Designing a nanobody against a polymerase beta nucleotidyltransferase domain

The target, a bacterial polymerase beta nucleotidyltransferase domain-containing protein: MKNIEDLKRFLISTFPEEEIILFGSRARGDASQHSDIDVAIRGKEKLKRALAEARFVIEESRLPYKVDLVDLSQAPYLETVIEKEGVVWH

The starting nanobody, numbered sequentially along its chain, as is the target: QVQLQESGGGLVQPGGSLRLSCAASGSISGFDLMGWYRQVPGKERELVATIARSGRTLFADSARGRFTISRGNAKNTVYLQMNNLKPEDTAVYYCWSLEFGEGFTNTWGQGTQVTVSS

Predicted complex (target, then binder):
Amino acid sequence: MKNIEDLKRFLISTFPEEEIILFGSRARGDASQHSDIDVAIRGKEKLKRALAEARFVIEESRLPYKVDLVDLSQAPYLETVIEKEGVVWH
Amino acid sequence: QVQLQESGGGLVQPGGSLRLSCAASGSISGFDLMGWYRQVPGKERELVATIARSGRTLFADSARGRFTISRGNAKNTVYLQMNNLKPEDTAVYYCWSLEFGEGFTNTWGQGTQVTVSS
Repeated sequence: MKNIEDLKRFLISTFPEEEIILFGSRARGDASQHSDIDVAIRGKEKLKRALAEARFVIEESRLPYKVDLVDLSQAPYLETVIEKEGVVWH
Repeated sequence: QVQLQESGGGLVQPGGSLRLSCAASGSISGFDLMGWYRQVPGKERELVATIARSGRTLFADSARGRFTISRGNAKNTVYLQMNNLKPEDTAVYYCWSLEFGEGFTNTWGQGTQVTVSS
């Protein structure tokens, strides 16, 4: 896994029934080359286990970005941010 | 191209032990991650344990302390040692592998039945 497109494909395969939304500087278009990748997952069920697995894979992949995966059900304050700037990946 | 074959499943009494093996074959130079999932009929498949090329491991809470995961000398085999087995460990156990390349490739085995019963 080398780039953001690989990350996107991985997350879609991992969360096939959940919405996947990019937010933060990369969604706004003001990211630097090394900016974090902020991704929100919106699902109907608890995602704690699946997120832990995804984070483990991302860490082992040696992707040269810091990835912040957020379960929106546990961060409802981000819904306004997602509505304004979110880029839907899935 | 990669194929995974599980073995070592079977019937065991509560408190017993089993060792599952997974052999990878085909066009493979090694795996980046390899591990085990299990599925009880009517439920979603869940992680049991995974091991990375780095040697780092991840365990489900239900497996931690009772199960261990290791790699074979040939790097194409993974073992799951299951100790102190309980009836709730009864499931079909699937080997899983992930290779990073131009993206990633998941491969799943066919599954092996583990039954823990008196």

All structures and binding effects described here are computed predictions, not laboratory measurements.

Round 1. Q: The binder's Leu33, in CDR1, rests on target Phe56 and Val57, while Gly103, in CDR3, grazes target Met1, Asp6 and Arg9. In the model, do Leu33Phe and Gly103Asp tighten or loosen the complex? A: They loosen it, so the starting design remains the incumbent, the best so far. Phe33 keeps both partners and adds target Glu60, while Asp103 finds no lasting contact. The ring may be too bulky, or the loop may need glycine's flexibility.

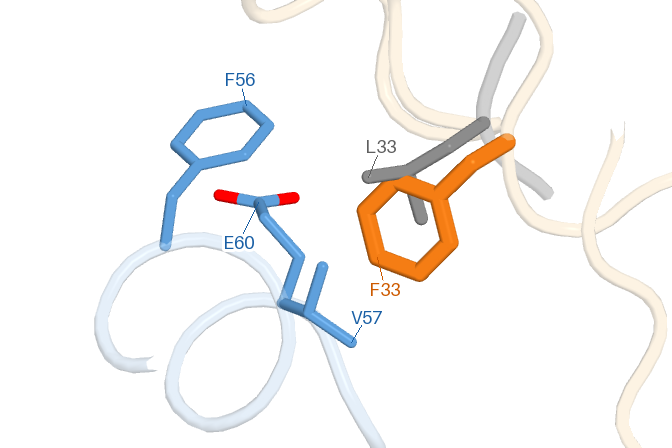
Leu33Phe beside target Phe56, Val57 and Glu60, with the old side chain gray, the new one orange and target residues blue. The close-ups each come from a single predicted structure, whose polar contacts are dashed; the discussion ignores those that don't recur across predictions.

Round 2. Q: Phe100, in the binder's CDR3, lies against target Met1, Val57, Glu60 and Ser61. Is a variant with Phe100Tyr and Gly103Ser, again replacing that lightly touching glycine, predicted to be the better binder? A: No, it is predicted to be far worse. The model cannot place it reliably, so no contacts explain the loss. A buried hydroxyl could be costly, though both variants that replace Gly103 have now lost ground.

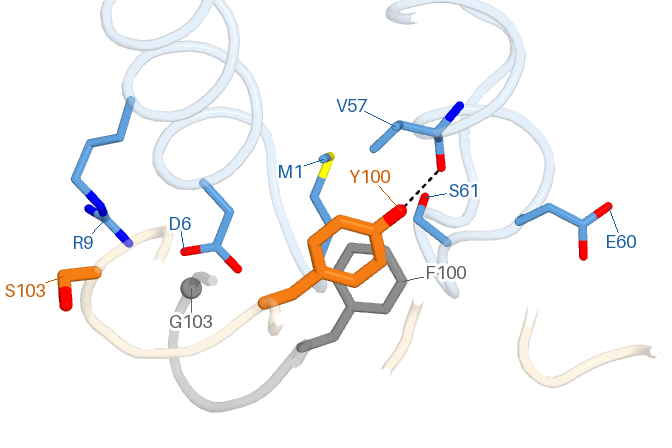
Phe100Tyr and Gly103Ser with target Met1, Asp6, Arg9, Val57, Glu60 and Ser61.

Round 3. Q: In CDR2, the binder's Arg56 leans on target Phe56 and Glu60 and forms salt bridges to Glu59 and Glu60; its neighbor Thr57 brushes target Phe56. Where do Arg56Ser and Thr57Ser belong: stronger binder, weaker binder or no change? A: Much weaker, by prediction, with no trustworthy binding arrangement. Serine may be too short to serve the acidic patch, but Thr57Ser could also contribute.

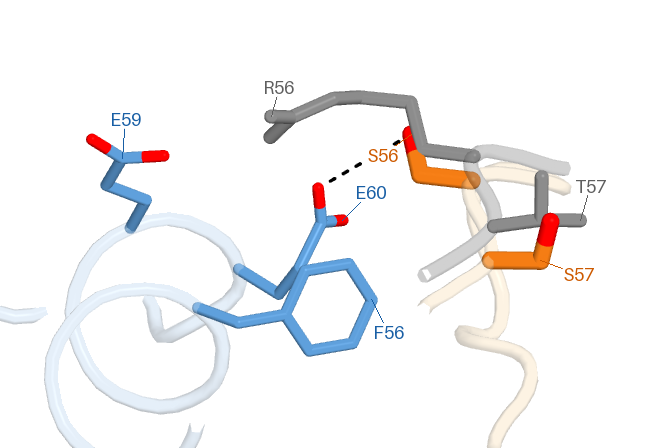
Arg56Ser and Thr57Ser near target Phe56, Glu59 and Glu60.

Round 4. Q: The binder's Thr50, in CDR2, touches target Phe56. In CDR3, Phe104 covers target Arg9, Phe10 and Ser13, and Asn106 has no regular partner. Would Thr50Leu, Phe104Val and Asn106Arg make a stronger or a weaker candidate? A: Stronger, the prediction suggests, and all three enter the incumbent. Leu50 offers target Phe56 a more hydrophobic surface. Val104 keeps only target Phe10, while Arg106 reaches that ring and hydrogen-bonds to Ser13 and Thr14. Better packing or the new polar contacts could account for the gain.

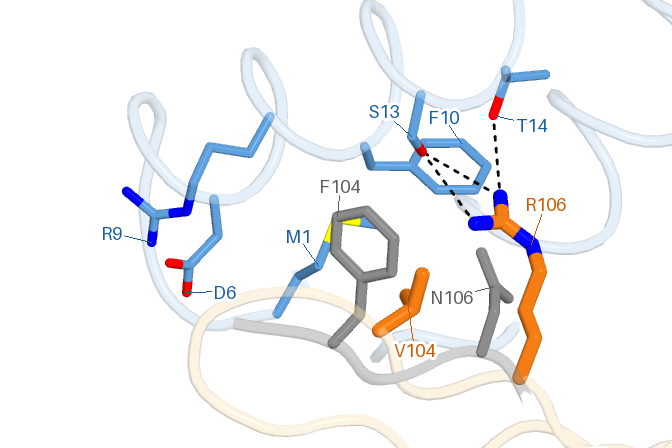
Phe104Val and Asn106Arg with target Met1, Asp6, Arg9, Phe10, Ser13 and Thr14.

Round 5. Q: The binder's Leu58, in CDR2, sits against target Glu53 and Phe56, and Phe100 against the patch around target Val57 and Glu60. What would you expect from Leu58Ile with Phe100Asp? A: Expect much weaker binding. No dependable complex emerges. Aspartate would trade a large hydrophobic ring for a negative charge beside target Glu60, a plausible cause, though isoleucine's different branching may matter too.

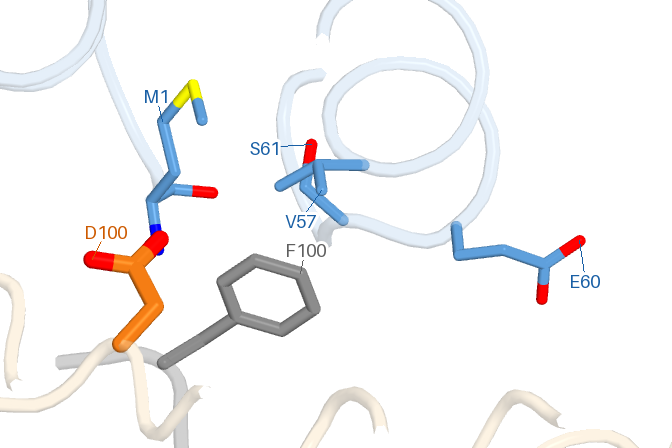
Phe100Asp near target Met1, Val57, Glu60 and Ser61.

Round 6. Q: The binder's Arg56 meets target Phe56, Glu59 and Glu60; Val104 touches target Phe10; and Arg106 engages target Phe10, Ser13 and Thr14. In what direction, if any, would Arg56His, Val104Ile and Arg106Gly move predicted binding? A: Sharply downward. His56 touches target Phe56 and hydrogen-bonds to Glu60, but the salt bridges vanish. Ile104 adds target Arg9, and Gly106 holds nothing. Binder Leu33 gains target Glu60, while Leu98 leaves target Val57. With so much shifting, no single cause stands out.

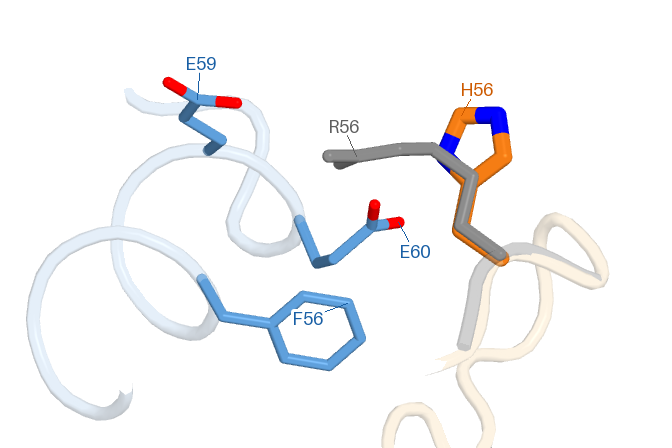
Arg56His beside target Phe56, Glu59 and Glu60.

Round 7. Q: The binder's Leu33 rests on target Phe56 and Val57, and Arg56 still touches that ring and pairs with target Glu59 and Glu60. Do Leu33Ile and Arg56Asn tighten or loosen the modelled complex? A: They tighten it, and both are carried forward. Ile33 keeps the old contacts and adds target Glu60, to which Asn56 donates a hydrogen bond. The salt bridges are evidently dispensable in this combination. Isoleucine's shape may fit better, or a compact amide may suit the site.

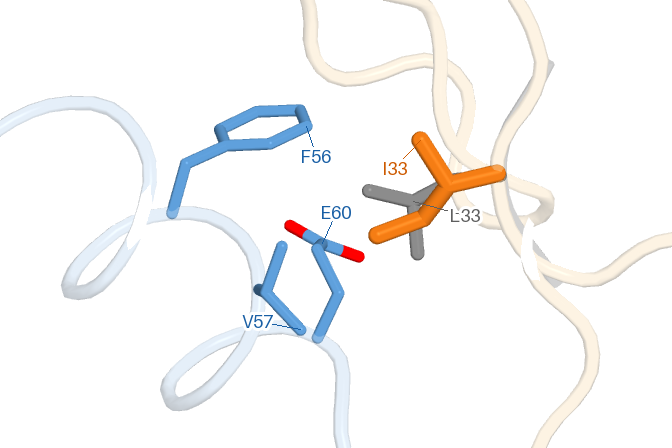
Leu33Ile against target Phe56, Val57 and Glu60.

Round 8. Q: In the binder's CDR3, Gly101 skims target Met1, Glu102 hydrogen-bonds through the backbone to target Arg9, and Arg106 engages target Phe10, Ser13 and Thr14. Is a variant with Gly101Lys, Glu102Phe and Arg106Gly predicted to bind better? A: No, it is predicted to be comparable, and the incumbent stays. None of the new residues holds a steady contact. Binder Leu98 loses target Val57 and Phe100 loses target Glu60, but Val104 gains target Asp6 and Arg9, perhaps compensating. Arg106 therefore seems less essential than its contacts suggest.

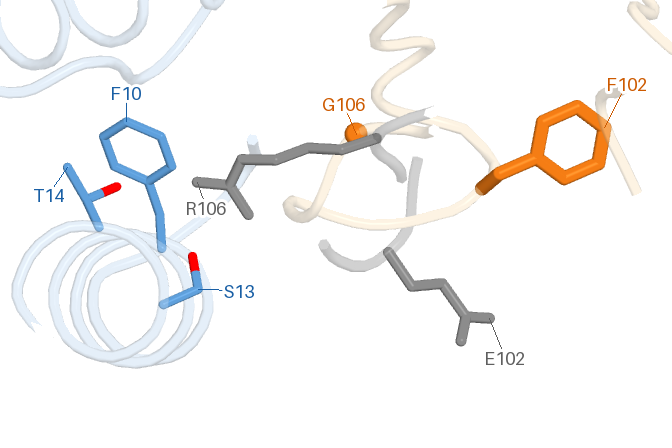
Arg106Gly and Glu102Phe with target Phe10, Ser13 and Thr14.

Round 9. Q: In CDR3, the binder's Trp96 has no lasting target contact and Leu98 touches target Val57. Do Trp96Phe and Leu98Tyr give a stronger binder, a weaker one or no change? A: A stronger binder is predicted, and both edits join the incumbent. Tyr98 retains target Val57 and hydrogen-bonds to Glu53, which Phe96 just reaches. Binder Leu50 also gains target Glu53, and Val104 gains target Met1. Tyrosine plausibly suits a hydrophobic spot bordered by an acid, and the smaller ring at 96 may make room for it.

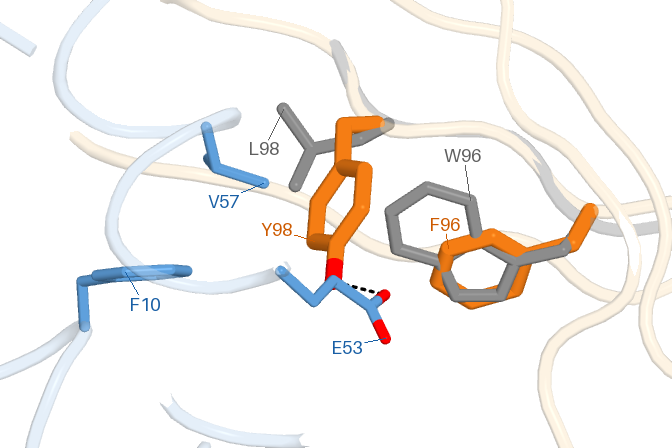
Leu98Tyr and Trp96Phe near target Phe10, Glu53 and Val57.

Round 10. Q: The binder's Ile33 contacts target Phe56, Val57 and Glu60, while Tyr98 spans target Glu53 and Val57. Would Ile33Ala with Tyr98Phe be a stronger or a weaker candidate? A: Far weaker, according to the model. Ala33 falls out of contact, and Phe98 touches target Phe10 and Val57 but cannot hydrogen-bond to Glu53. Binder Leu50, Phe100 and Val104 each lose a partner, although Phe100 picks up target Met1. A gap in the packing and the missing hydroxyl may both be costly.

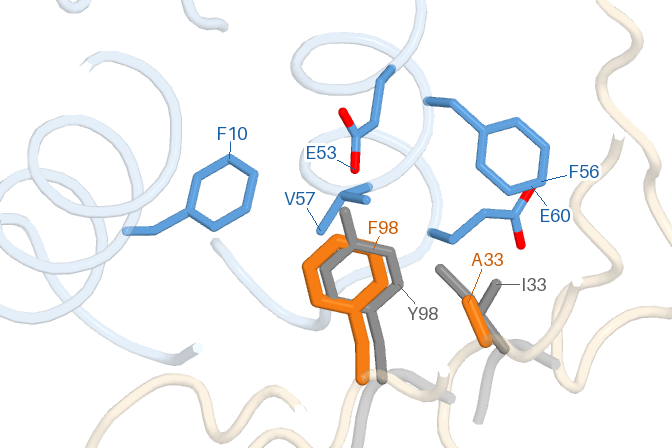
Tyr98Phe and Ile33Ala with target Phe10, Glu53, Phe56, Val57 and Glu60.

Round 11. Q: In CDR2, the binder's Ala52 nestles against target Phe56 and Glu60, and Leu58 against target Glu53 and Phe56. What should Ala52Pro and Leu58Asn do to binding? A: They are expected to weaken it greatly. Pro52 preserves alanine's contacts, but Asn58 keeps only target Phe56, and the binder's framework Leu47 also slips off target Glu53. Polar asparagine may cover this surface poorly, or proline may strain the loop.

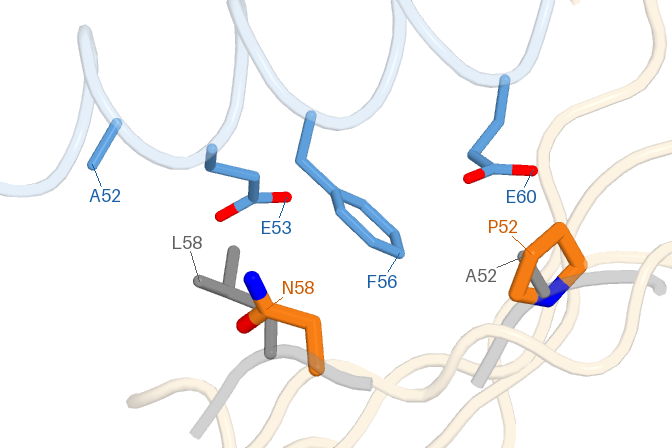
Ala52Pro and Leu58Asn beside target Ala52, Glu53, Phe56 and Glu60.

Round 12. Q: The binder's Ile33 touches target Phe56, Val57 and Glu60; Phe100 touches target Val57, Glu60 and Ser61; and Val104 touches target Met1 and Phe10. Which way, if any, would Ile33Ala, Phe100Val and Val104Phe move predicted binding? A: Steeply down. Ala33 only grazes target Phe56 and Val57, Val100 reaches only Met1, and Phe104 only Phe10. Binder Leu47, Leu58 and Arg106 also lose contacts. Binder Asp32 gains target Met1 and Ser61, but binder Arg53 approaches the like-charged target Arg62. Shrinking two side chains around target Val57 probably undermines the fit.

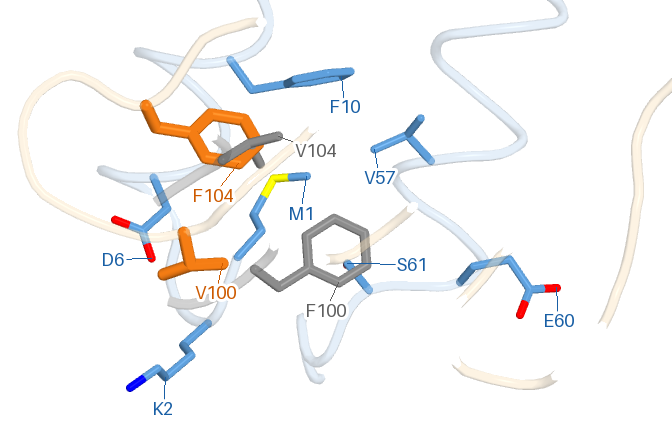
Phe100Val and Val104Phe with target Met1, Lys2, Asp6, Phe10, Val57, Glu60 and Ser61.

Round 13. Q: The binder's Ile33 and Leu58 share target Phe56, the first also touching Val57 and Glu60, the second Glu53. In the computation, do Ile33Asn and Leu58Tyr tighten or loosen the complex? A: They loosen it greatly, leaving the binder's position uncertain. An amide may be a poor partner for the target's hydrophobic patch, and tyrosine may crowd it, but there are no reliable contacts to check.

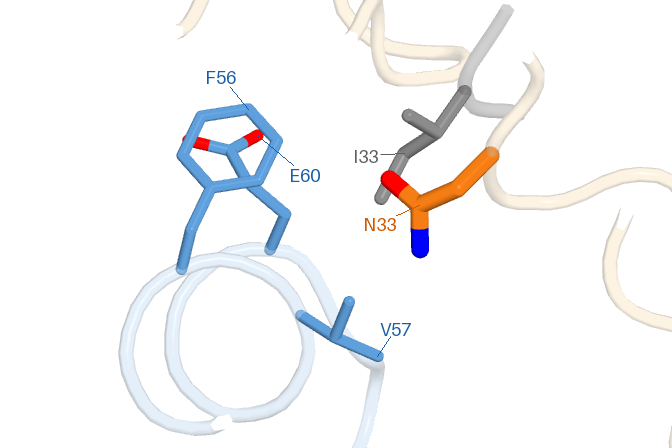
Ile33Asn near target Phe56, Val57 and Glu60.

Round 14. Q: The binder's Asn56 touches target Phe56 and hydrogen-bonds to Glu60, Tyr98 engages target Glu53 and Val57, and Phe100 covers target Val57, Glu60 and Ser61. Are Asn56Leu, Tyr98Thr and Phe100Val predicted to make a better binder? A: No, a far worse one, which docks differently. Leu56 lands on target Phe10 and Thr14, Thr98 on target Phe56, and Val100 on target Ala52, Glu53 and Phe56. Removing two rings and their neighboring polar anchors likely leaves too little to hold the original orientation.

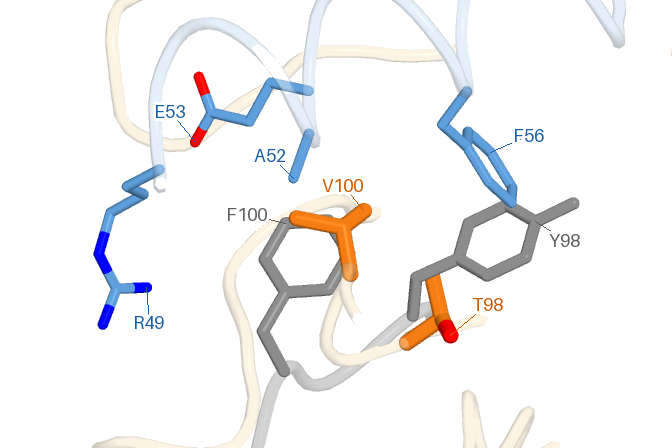
Phe100Val and Tyr98Thr, with the two binders overlaid, beside target Arg49, Ala52, Glu53 and Phe56.

Round 15. Q: The binder's Ala52 lies against target Phe56 and Glu60, and Gly101 skims target Met1 and Lys2. How would you sort Ala52His with Gly101Gln: stronger, weaker or unchanged? A: Much weaker in the prediction. His52 hydrogen-bonds to the side chain and backbone of target Glu60 but leaves Phe56, and Gln101 has no stable partner. Binder Ser54 and Phe100 lose target Glu60, and Leu47 loses target Glu53. Since position 101 accepted lysine in round 8, crowding by histidine is the likelier explanation.

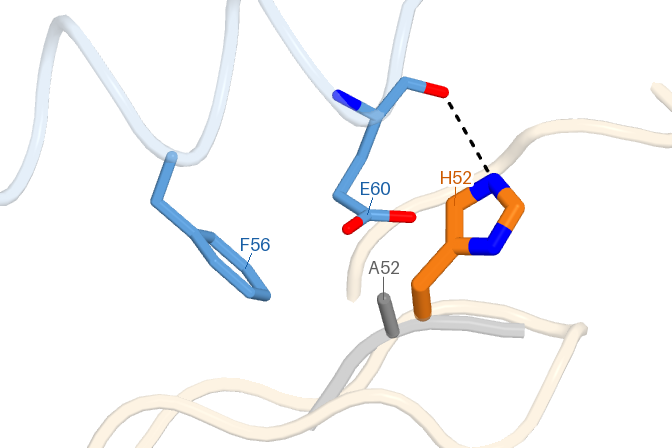
Ala52His beside target Phe56 and Glu60.

Round 16. Q: The binder's Leu58 contacts target Glu53 and Phe56, and Val104 contacts target Met1 and Phe10. Would Leu58Phe with Val104Gln be a stronger or a weaker candidate? A: Much weaker, the model indicates. Phe58 adds target Ala52, while Gln104 touches target Arg9 and Phe10 and hydrogen-bonds to the backbone of Asp6 and Phe10. However, binder Tyr98 trades its bond to target Glu53 for contact with Phe10, and Leu50 and Arg106 each lose a partner. The larger side chains may displace more useful interactions.

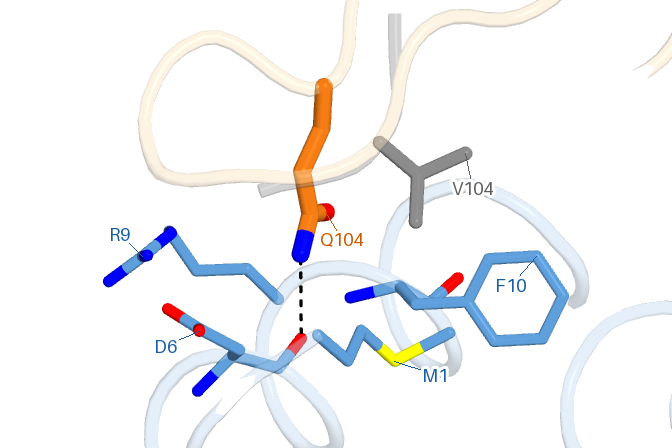
Val104Gln with target Met1, Asp6, Arg9 and Phe10.

Round 17. Q: The binder's Asn56 meets target Phe56 and Glu60, and Arg106 meets target Phe10, Ser13 and Thr14. What would you expect of Asn56His with Arg106Asn? A: Expect far weaker binding. His56 still hydrogen-bonds to target Glu60 but leaves Phe56, Asn106 makes no persistent contact, and binder Tyr98 gains target Phe10. Losing Arg106 was tolerated in round 8, whereas both His56 variants fare badly, so suspicion falls on histidine, although it is never tested alone.

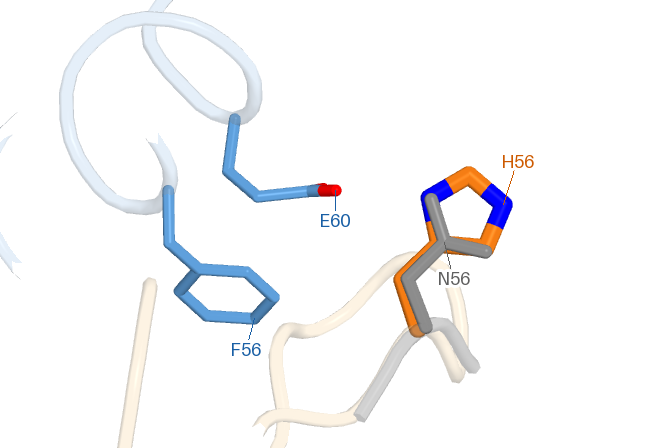
Asn56His near target Phe56 and Glu60.

The best design overall is the incumbent from round 9, predicted to bind far better than the start, with a confidently modelled interface. It carries Leu33Ile, Thr50Leu, Arg56Asn, Trp96Phe, Leu98Tyr, Phe104Val and Asn106Arg.

Its sequence: QVQLQESGGGLVQPGGSLRLSCAASGSISGFDIMGWYRQVPGKERELVALIARSGNTLFADSARGRFTISRGNAKNTVYLQMNNLKPEDTAVYYCFSYEFGEGVTRTWGQGTQVTVSS

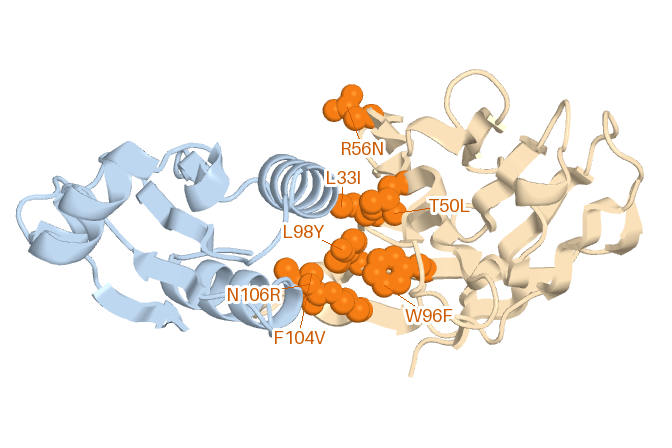
The whole final complex, with the target pale blue, the binder pale orange and side chains that differ from the start as orange spheres.

What does this target want from a binder? Because the edits come in groups, each preference is an inference. The predictions favor hydrophobic cover over the target's helical Phe56 and Val57: branched aliphatic side chains at binder Ile33, Leu50 and Leu58, a small Ala52, and aromatic rings at Tyr98 and Phe100. Around that patch they favor hydrogen-bond donors for the target's acids, with binder Tyr37 and Tyr98 serving Glu53, and Ser54 and Asn56 serving Glu60. The binder's framework Glu46 and Leu47, never edited, hold target Arg49 and Glu53. At target Phe10, a compact binder Val104 works well, supported by an apparently replaceable Arg106.

The predictions disfavor variants that shrink binder position 33 or make it polar, or that replace Ala52, Leu58, Tyr98, Phe100 or Gly103, or put histidine at 56. Above all, they favor preserving the existing packing and polar anchors over adding contacts that displace them.